# Designing a minibinder against a DUF5615 protein

The target is a DUF5615 domain-containing protein from Alphaproteobacteria.

Target sequence: MKFLVDAQLPPGLCDWLREKGHEAIHVRDLGEQVFTDIRIAQILEAEQSILLSKDEDFVTLRLPDRFAFLWLRCGNISNRGLAAWLELEWVSVERRLDAGARFITLR

Starting binder: QKKKSKKERLKFVKQVLENEVDELSAQGPKSDEEIFEFFLNEGVAEEEGITFEEFVEILKNSKNPLLRKLAKAIKSSKYKKEYEKELKEYLKNQ

The two are predicted to dock like this:
């Protein structure tokens, strides 16, 4: 699967996703350094990629179901804590995304 | 740091609940009790400070028939009591 990792998440999460066998890019590594949320939504739709983000604004911007969104509701967490927290649920998340889920919340 | 108005919070919560029930129902049939408990466990409405009455109104006015059905099913005081307990916990931790 192909992931786009939002600016508020650590770039090292892309390496974690690649170790899990996925393609991943961080928003900071796109050709333009500053993107609006609307522009990010357009890229996600065109690339058919999955957004990882803490930002609730993407809930409404994905209408009408323009892209898959993994909404991370974890609050403030260390980079190591984030990966460990994701690891706990990751097999289930992968299975759901692979089965065609387009909206997943993790808390 | 722009705060959402009450109207914006209601719209946001409605969208989250509609997304969540769509994903739940794709996993197979779900009872009204199961859907309600899922929403309580996710806590999105409570985090936005939505009252139980506002929560029911969101469900009742949804385009999704499962949510309209749920609105009818949760009229008893048991559900309100459960919801308000969770809401108080979120408000206390704000």
């Amino acid at each position: 699967m192909k992931f786009l990792v939002d600016a508020q998440l650590p770039p090292g999460l892309c390496d974690w996703l690649r170790e899990k066998g996925h393609e991943a890019i961080h928003v900071r590594d796109l050709g333009e350094q500053v993107f609006t949320d609307i522009r990010i939504a357009q890229i996600l739709e065109a690339e058919q990629s999955i957004l990882l983000s803490k930002d609730e604004d993407f809930v409404t911007l994905r209408l009408p179901d323009r892209f898959a969104f993994l909404w991370l509701r974890c609050g403030n967490i260390s980079n190591r804590g984030l990966a460990a927290w994701l690891e706990l649920e990751w097999v289930s998340v992968e299975r759901r995304l692979d089965a065609g889920a387009r909206f997943i919340t993790l808390r | 740091q722009k705060k959402k108005s009450k109207k914006e919070r209601l719209k946001f919560v409605k969208q989250v609940l509609e997304n969540e029930v769509d994903e739940l129902s794709a996993q197979g049939p779900k009872s009204d009790e199961e859907i309600f408990e899922f929403f309580l466990n996710e806590g999105v409405a409570e985090e936005e400070g939505i009252t139980f009455e506002e929560f029911v109104e969101i469900l009742k006015n949804s385009k999704n028939p499962l949510l309209r059905k749920l609105a009818k099913a949760i009229k008893s005081s048991k559900y309100k009591k459960e919801y308000e307990k969770e809401l108080k916990e979120y408000l206390k931790n704000q």

Every structure and binding outcome described here is predicted by computation rather than measured.

## Variant 1

Q: What happens with glutamine in place of Glu48 and glutamate in place of Tyr90? In the starting binder, Glu48 on helix 3 lies near the target's similarly charged Glu56, while Tyr90 on helix 6 rests against target Arg107 and hydrogen-bonds to it.

A: The pair is expected to help, and this variant becomes the incumbent, the design on which further changes are made. Gln48 only grazes Glu56, and Glu90 forms a salt bridge with Arg107. Either reduced repulsion or the new charge pair could explain the gain.

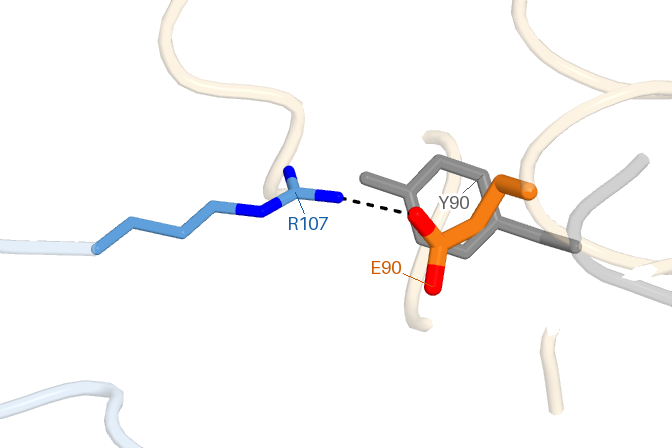
Glutamate in place of Tyr90 beside target Arg107, with the old side chain gray, the new one orange and the target blue. Here and below, any dashes link polar atoms that lie close in one sampled model; the text goes by what most predictions agree on, which may be fewer bonds.

## Variant 2

Q: How does the binder fare with histidine in place of Lys4, valine in place of Glu42, arginine in place of Glu47 and asparagine in place of Gln48? Lys4, in a loop, forms a salt bridge with target Glu56, which Gln48 brushes. Glu42 on helix 2 and Glu47 on helix 3 both engage target Arg73 and Arg107, and Glu42 also hydrogen-bonds to target Thr105.

A: It scores far below the incumbent, and no reliable binding arrangement emerges. Pointing an arginine at the target's arginines is a plausible cause, although the changes cannot be separated.

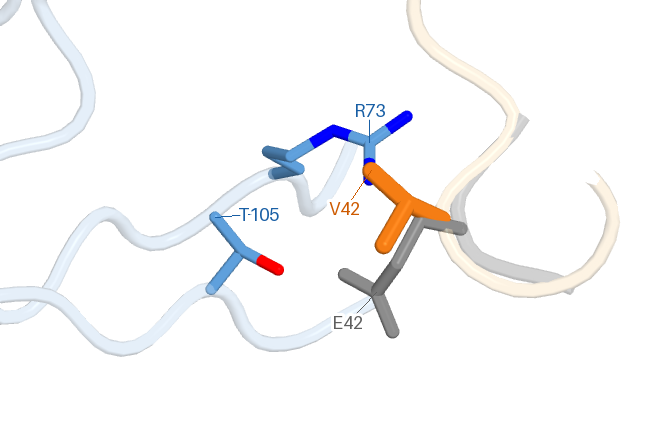
Valine in place of Glu42, overlaid on the earlier design's pose, with target Arg73 and Thr105.

## Variant 3

Q: What about alanine in place of Lys4, glycine in place of Val16, arginine in place of Glu20 and lysine in place of Glu23? Lys4 pairs with target Glu56. Along helix 1, Val16 touches target Val59 and Trp71, Glu20 touches target Phe103, and Glu23 lies against target Ala101, Arg102 and Phe103.

A: This is a much poorer predicted binder, with no dependable placement on the target. Glycine may weaken both helix and packing, while the new positive charges may suit an arginine-rich surface badly.

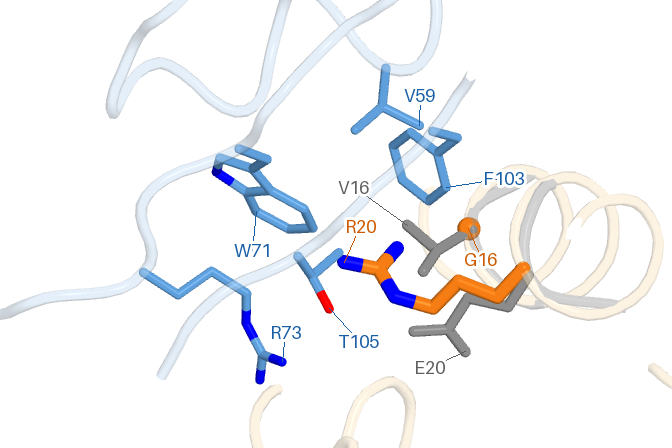
Arginine in place of Glu20 and glycine in place of Val16, overlaid on the earlier pose, with target Val59, Trp71 and Phe103.

## Variant 4

Q: What follows from glutamine in place of Lys4 and lysine in place of Glu90? The old residues form salt bridges with target Glu56 and Arg107, respectively.

A: The combination is expected to reduce affinity. Gln4 hardly reaches Glu56, and Lys90 brings a positive charge near Arg107. Lost attraction or added repulsion probably contributes, but neither change is tested alone.

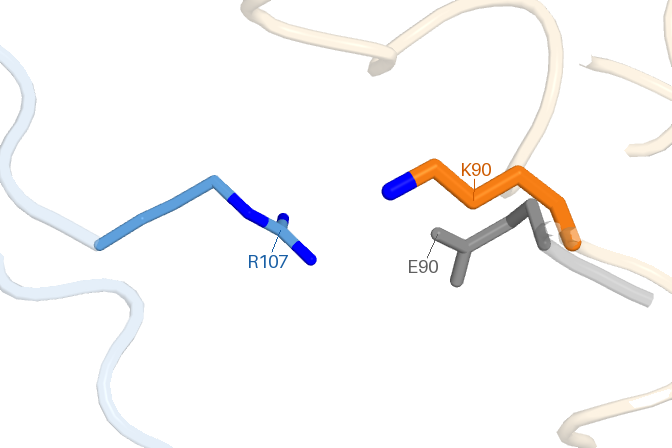
Lysine in place of Glu90, with target Arg107.

## Variant 5

Q: On binder helix 1, Phe12 nestles against target Glu56, Val59 and Trp71. What does leucine in place of Phe12 do?

A: It is predicted to be harmless but brings no gain, so Phe12 stays. Leucine keeps the Glu56 and Val59 contacts and loses Trp71, while binder Asn19 loses a hydrogen bond to target Arg62. A smaller hydrophobic side chain apparently suffices here.

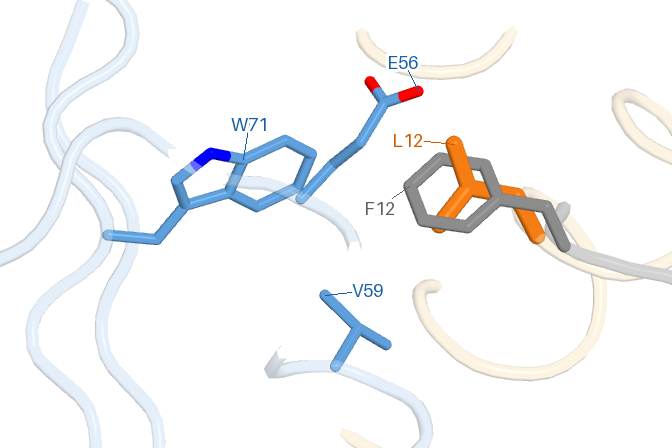
Leucine in place of Phe12, with target Glu56, Val59 and Trp71.

## Variant 6

Q: What comes of aspartate in place of Gln15, methionine in place of Glu23, tyrosine in place of Glu42 and glutamate in place of Lys75? Gln15 on helix 1 contacts target Thr60 and Leu63, and Glu23 hydrogen-bonds to the backbone of target Arg102. Glu42 engages target Arg73, Thr105 and Arg107, while the loop residue Lys75 has no lasting partner.

A: Together they are predicted to be very harmful, leaving the bound structure uncertain. Losing the glutamates' polar contacts is one possible explanation.

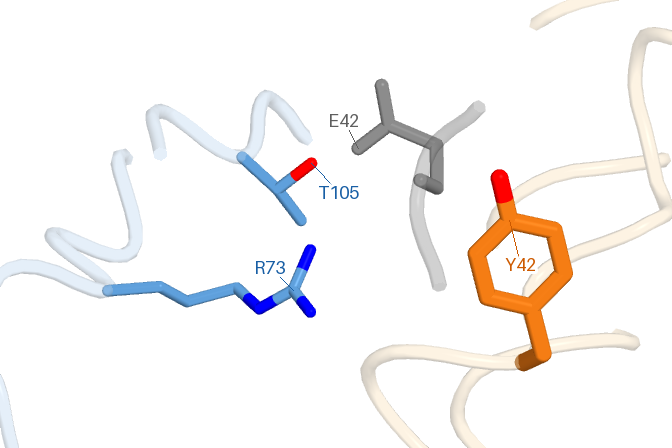
Tyrosine in place of Glu42, overlaid on the earlier pose, with target Arg73 and Thr105.

## Variant 7

Q: Val44 on binder helix 3 makes only light contact with target Trp71 and Arg73. What is the effect of glutamine in place of Val44?

A: This single change is expected to hurt badly, and the complex can no longer be modelled with confidence. The sparse contacts do not explain so large a loss. Perhaps a longer, polar side chain fits poorly beside Trp71 or disturbs the binder's own packing.

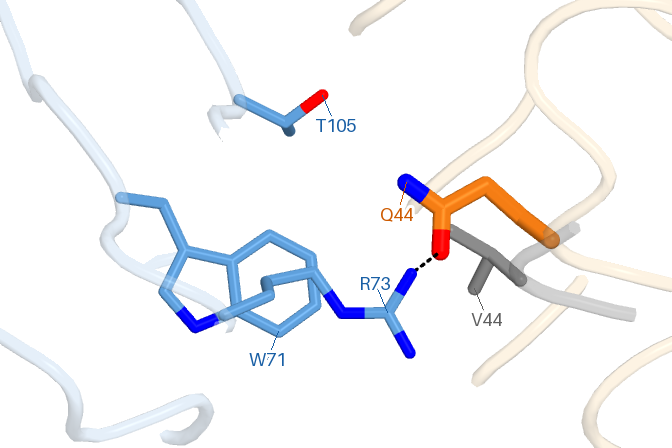
Glutamine in place of Val44, with target Trp71, Arg73 and Thr105.

## Variant 8

Q: The binder's Glu90 pairs with target Arg107. How does methionine in place of Glu90 compare?

A: It scores about level with the incumbent, which keeps Glu90. Methionine merely skims Arg107, so this salt bridge seems dispensable. That hints, without proving it, that the change at position 48 matters more in variant 1.

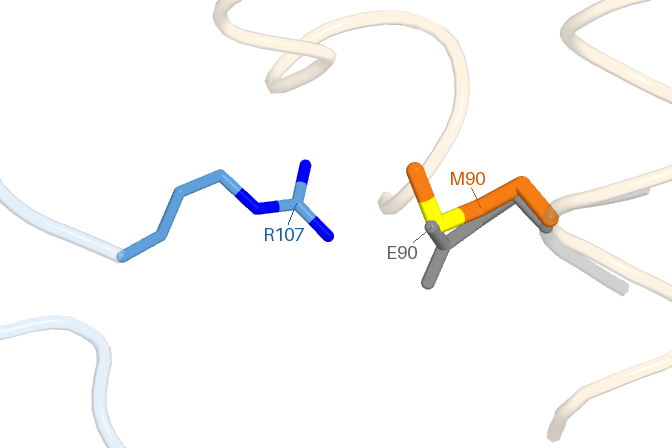
Methionine in place of Glu90, with target Arg107.

## Variant 9

Q: The binder's Glu47 forms salt bridges with target Arg73 and Arg107. What does methionine in place of Glu47 do?

A: It is expected to reduce affinity sharply, and no trustworthy binding position is found. Methionine has a similar length but no charge, so the carboxylate between the arginines is probably what counts. The same substitution can thus have very different costs at different salt bridges.

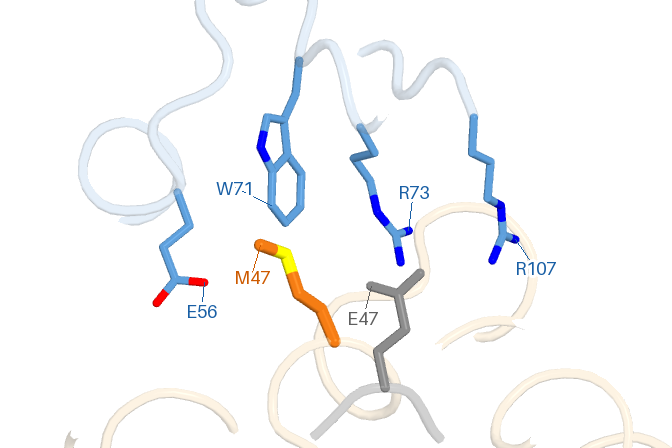
Methionine in place of Glu47, with target Glu56, Trp71, Arg73 and Arg107.

## Variant 10

Q: What about glutamate in place of Asp22 and methionine in place of Glu23, both on helix 1? Asp22 makes no consistent target contact. Glu23 lies along target Ala101 to Phe103 and hydrogen-bonds to the Arg102 backbone.

A: The variant is a far poorer predicted binder whose position on the target is unclear. Suspicion falls on Met23, whose side chain cannot reproduce that hydrogen bond, but Glu22 may contribute.

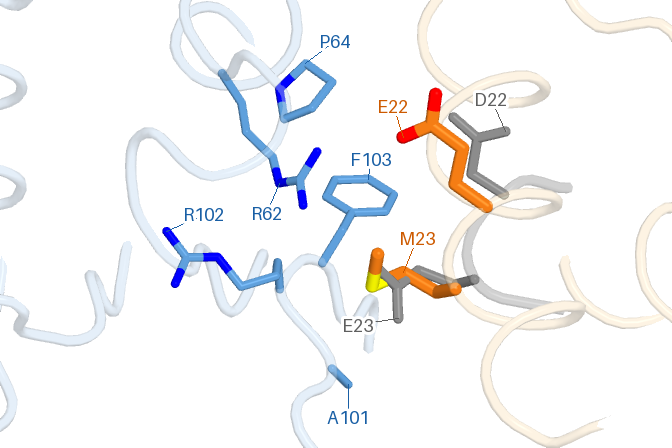
Methionine in place of Glu23 and glutamate in place of Asp22, with target Arg62, Ala101, Arg102 and Phe103.

## Variant 11

Q: What happens with valine in place of Asn19 and glutamate in place of Val44? Asn19 on helix 1 hydrogen-bonds to target Arg62 and leans on target Phe103, while Val44 brushes target Trp71 and Arg73.

A: The pair scores far below the incumbent and yields no convincing complex. As in variant 7, a polar residue at position 44 may be responsible, though valine's low helix preference could also matter at position 19.

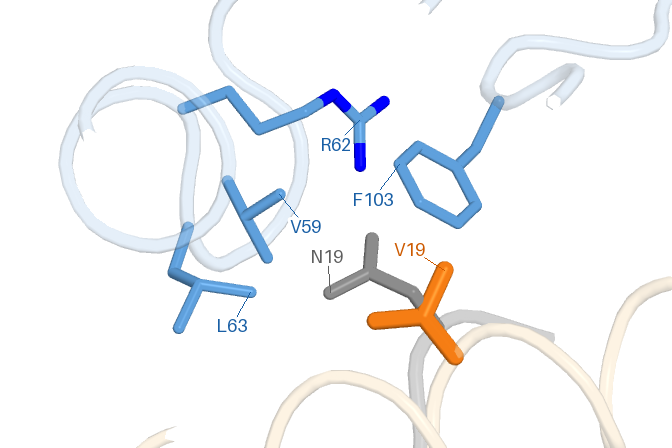
Valine in place of Asn19, with target Val59, Arg62, Leu63 and Phe103.

## Variant 12

Q: What does leucine in place of Asn19 do on its own, given the asparagine's contacts with target Arg62 and Phe103?

A: It is expected to enhance affinity greatly, and this variant becomes the incumbent. Leu19 gives up the hydrogen bond and settles against target Leu63 and Phe103. Covering these nonpolar residues with a helix-friendly hydrophobic side chain seems worth more than the polar contact.

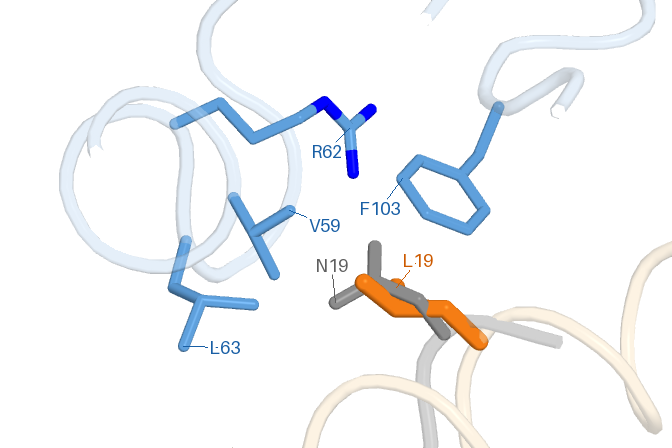
Leucine in place of Asn19, with target Val59, Arg62, Leu63 and Phe103.

## Variant 13

Q: How does the binder respond to aspartate in place of Leu19 and serine in place of Glu47? Leu19 covers target Leu63 and Phe103, and Glu47 bridges target Arg73 and Arg107.

A: These changes are predicted to be very harmful, and the binder's placement becomes unreliable. Aspartate would put charge against a nonpolar patch, and serine cannot form salt bridges. Either could account for the loss.

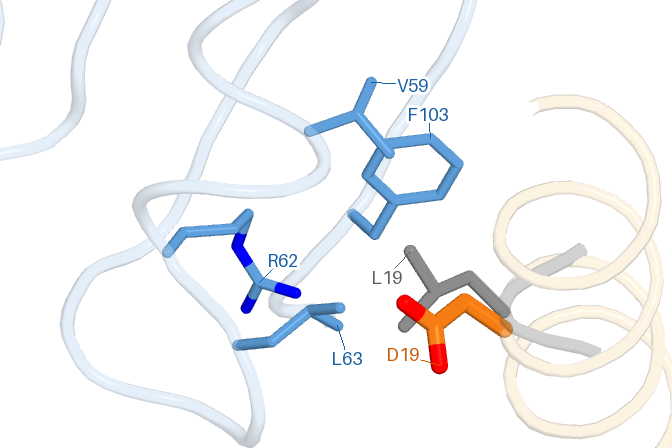
Aspartate in place of Leu19, overlaid on the earlier pose, with target Val59, Arg62, Leu63 and Phe103.

## Variant 14

Q: What results from tyrosine in place of Val16 and lysine in place of Glu90? Val16 sits against target Val59 and Trp71, and Glu90 pairs with target Arg107.

A: Predicted binding is essentially unchanged, and the incumbent stays. Tyr16 contacts target Trp71 and Phe103, Lys90 finds no stable partner, and binder Glu23 gains a salt bridge with target Arg96. Position 16 appears to have room for a ring, although opposing effects could be cancelling.

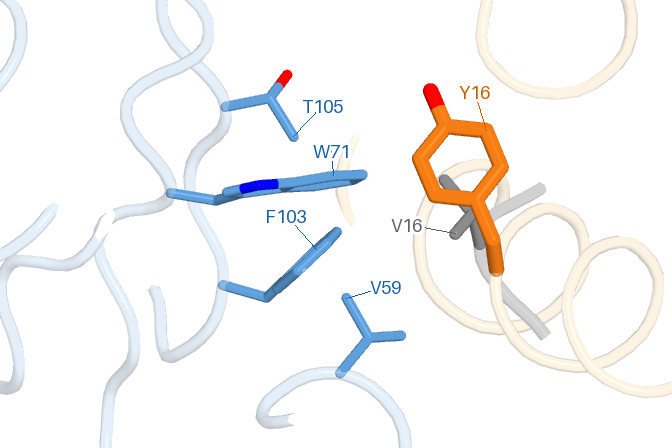
Tyrosine in place of Val16, with target Val59, Trp71, Phe103 and Thr105.

## Variant 15

Q: What about methionine in place of Glu20, tyrosine in place of Phe38, asparagine in place of Glu42 and tyrosine in place of Gln48? In the incumbent, both glutamates hydrogen-bond to target Thr105, and Glu42 also engages target Arg73 and Arg107. Phe38 on helix 2 has no regular target contact, and Gln48 grazes target Glu56.

A: The set is expected to help, and all four changes enter the incumbent. Met20 rests on Thr105, Tyr38 brushes target Arg96, and Asn42 hydrogen-bonds to Arg73 and the Thr105 backbone. Tyr48 hydrogen-bonds to Glu56 and lies against both it and target Trp71. Meanwhile, binder Val16 shifts from target Val59 to Phe103. Broader packing may explain the gain, but no single change can be credited.

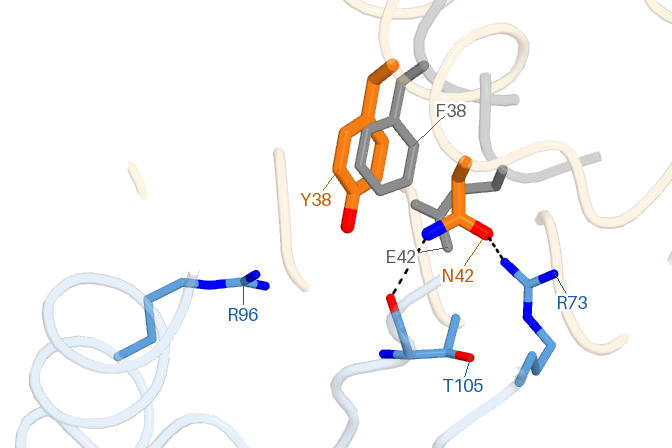
Asparagine in place of Glu42 and tyrosine in place of Phe38, with target Arg73, Arg96 and Thr105.

## Variant 16

Q: What follows from glutamine in place of Glu23, threonine in place of Asn42, isoleucine in place of Val44 and glutamine in place of Glu47? Glu23 bonds to the backbone of target Arg102 and Phe103, and Asn42 to target Arg73 and Thr105. Val44 now presses on target Trp71, and Glu47 pairs with target Arg73 and Arg107.

A: Conservative as they look, these changes are expected to hurt severely, and no clear binding mode remains. Neutralizing Glu47 is a likely contributor, given variant 9, though the others may add to the damage.

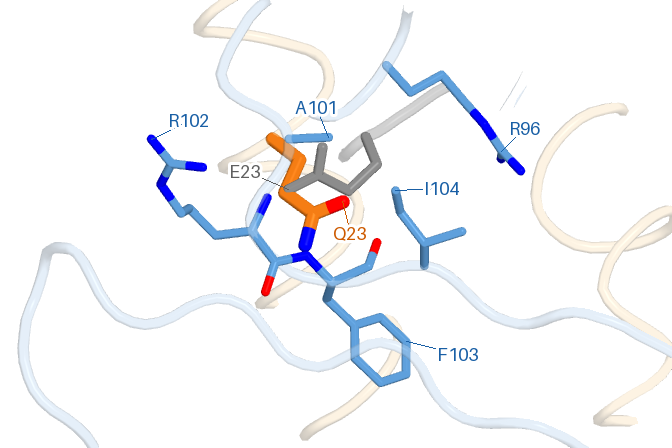
Glutamine in place of Glu23, with target Arg96, Ala101, Arg102 and Phe103.

## Variant 17

Q: What happens with threonine in place of Met20 and glutamate in place of Gly43? Met20 lies on target Thr105, and Gly43, in the loop between helices 2 and 3, just reaches target Arg73.

A: This variant scores far below the incumbent. Thr20 only skims target Phe103, while Glu43 gains a salt bridge with target Arg107 and bonds to Arg73 through its own backbone. Binder Asn42 switches its hydrogen bond from the backbone of Thr105 to the side chain. The new bonds do not explain the decline, which may reflect lost methionine packing or a loop that needs glycine's flexibility.

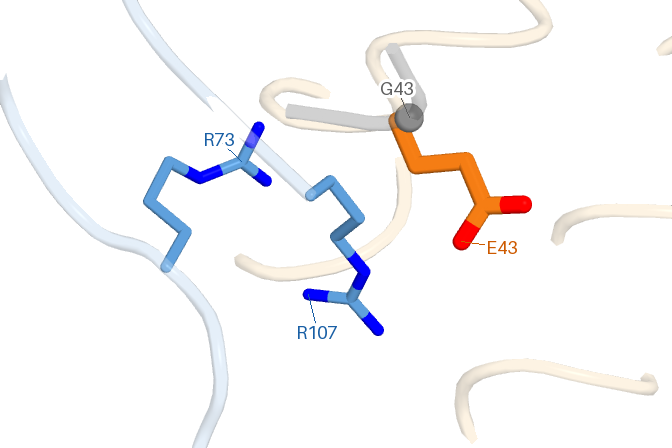
Glutamate in place of Gly43, with target Arg73 and Arg107.

## Variant 18

Q: How does the binder fare with arginine in place of Phe12 and alanine in place of Tyr48? Both rings contact target Glu56 and Trp71, and Phe12 also touches target Val59.

A: It is a much poorer predicted binder, with no well-defined position on the target. Removing both rings probably strips away packing around Trp71, which neither a charged arginine nor a small alanine is likely to replace.

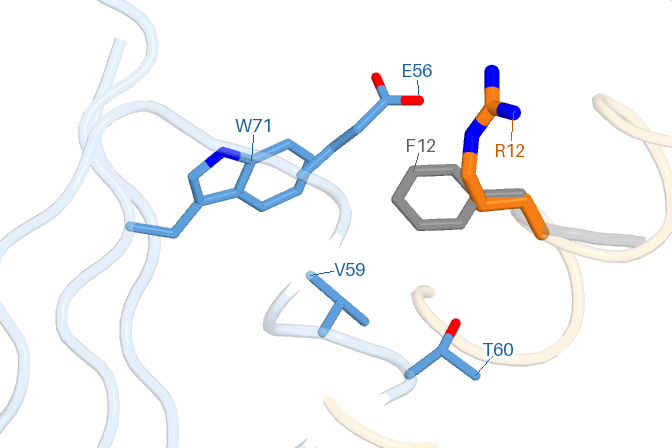
Arginine in place of Phe12, overlaid on the earlier pose, with target Glu56, Val59, Thr60 and Trp71.

## Variant 19

Q: The binder's Gln15 hydrogen-bonds to target Thr60. What does histidine in place of Gln15 do?

A: The change is predicted to be neutral and is not kept. His15 loses the hydrogen bond and only lightly meets target Leu63, suggesting that the bond contributes little.

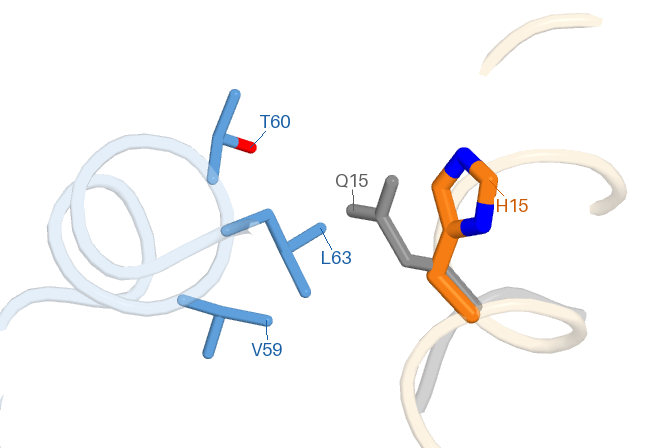
Histidine in place of Gln15, with target Val59, Thr60 and Leu63.

## What this target wants from a binder

The best design is variant 15, which scores far above the start. It differs from the starting binder by Leu19, Met20, Tyr38, Asn42, Tyr48 and Glu90.

Final sequence: QKKKSKKERLKFVKQVLELMVDELSAQGPKSDEEIFEYFLNNGVAEEYGITFEEFVEILKNSKNPLLRKLAKAIKSSKYKKEYEKELKEELKNQ

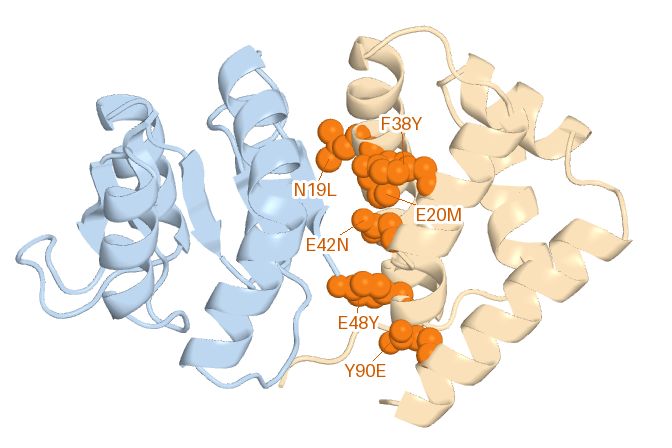
The whole final complex, with the target pale blue, the binder pale orange and the side chains that differ from the start as orange spheres.

The predictions favor a hydrophobic face on binder helix 1 that covers target Val59, Leu63, Trp71 and Phe103. Leucine at binder position 19 is the clearest single gain. Position 12 accepts phenylalanine or leucine, and position 16 takes valine or, apparently, tyrosine.

On binder helix 3, they favor negatively charged Glu47 between target Arg73 and Arg107, and small, nonpolar Val44 beside target Trp71. Evidence from combined changes also supports the binder's Met20 and Tyr48 for packing, Glu23 and Asn42 for hydrogen bonds to the target backbone, and Gly43 in the loop. Binder positions 15 and 90 seem more forgiving.

The predictions argue most directly against removing the charge at binder position 47 or placing a longer polar residue at 44. With less certainty, they also discourage putting charge at 12 or 19, replacing Glu23, or giving up Met20 and Gly43 in exchange for another salt bridge.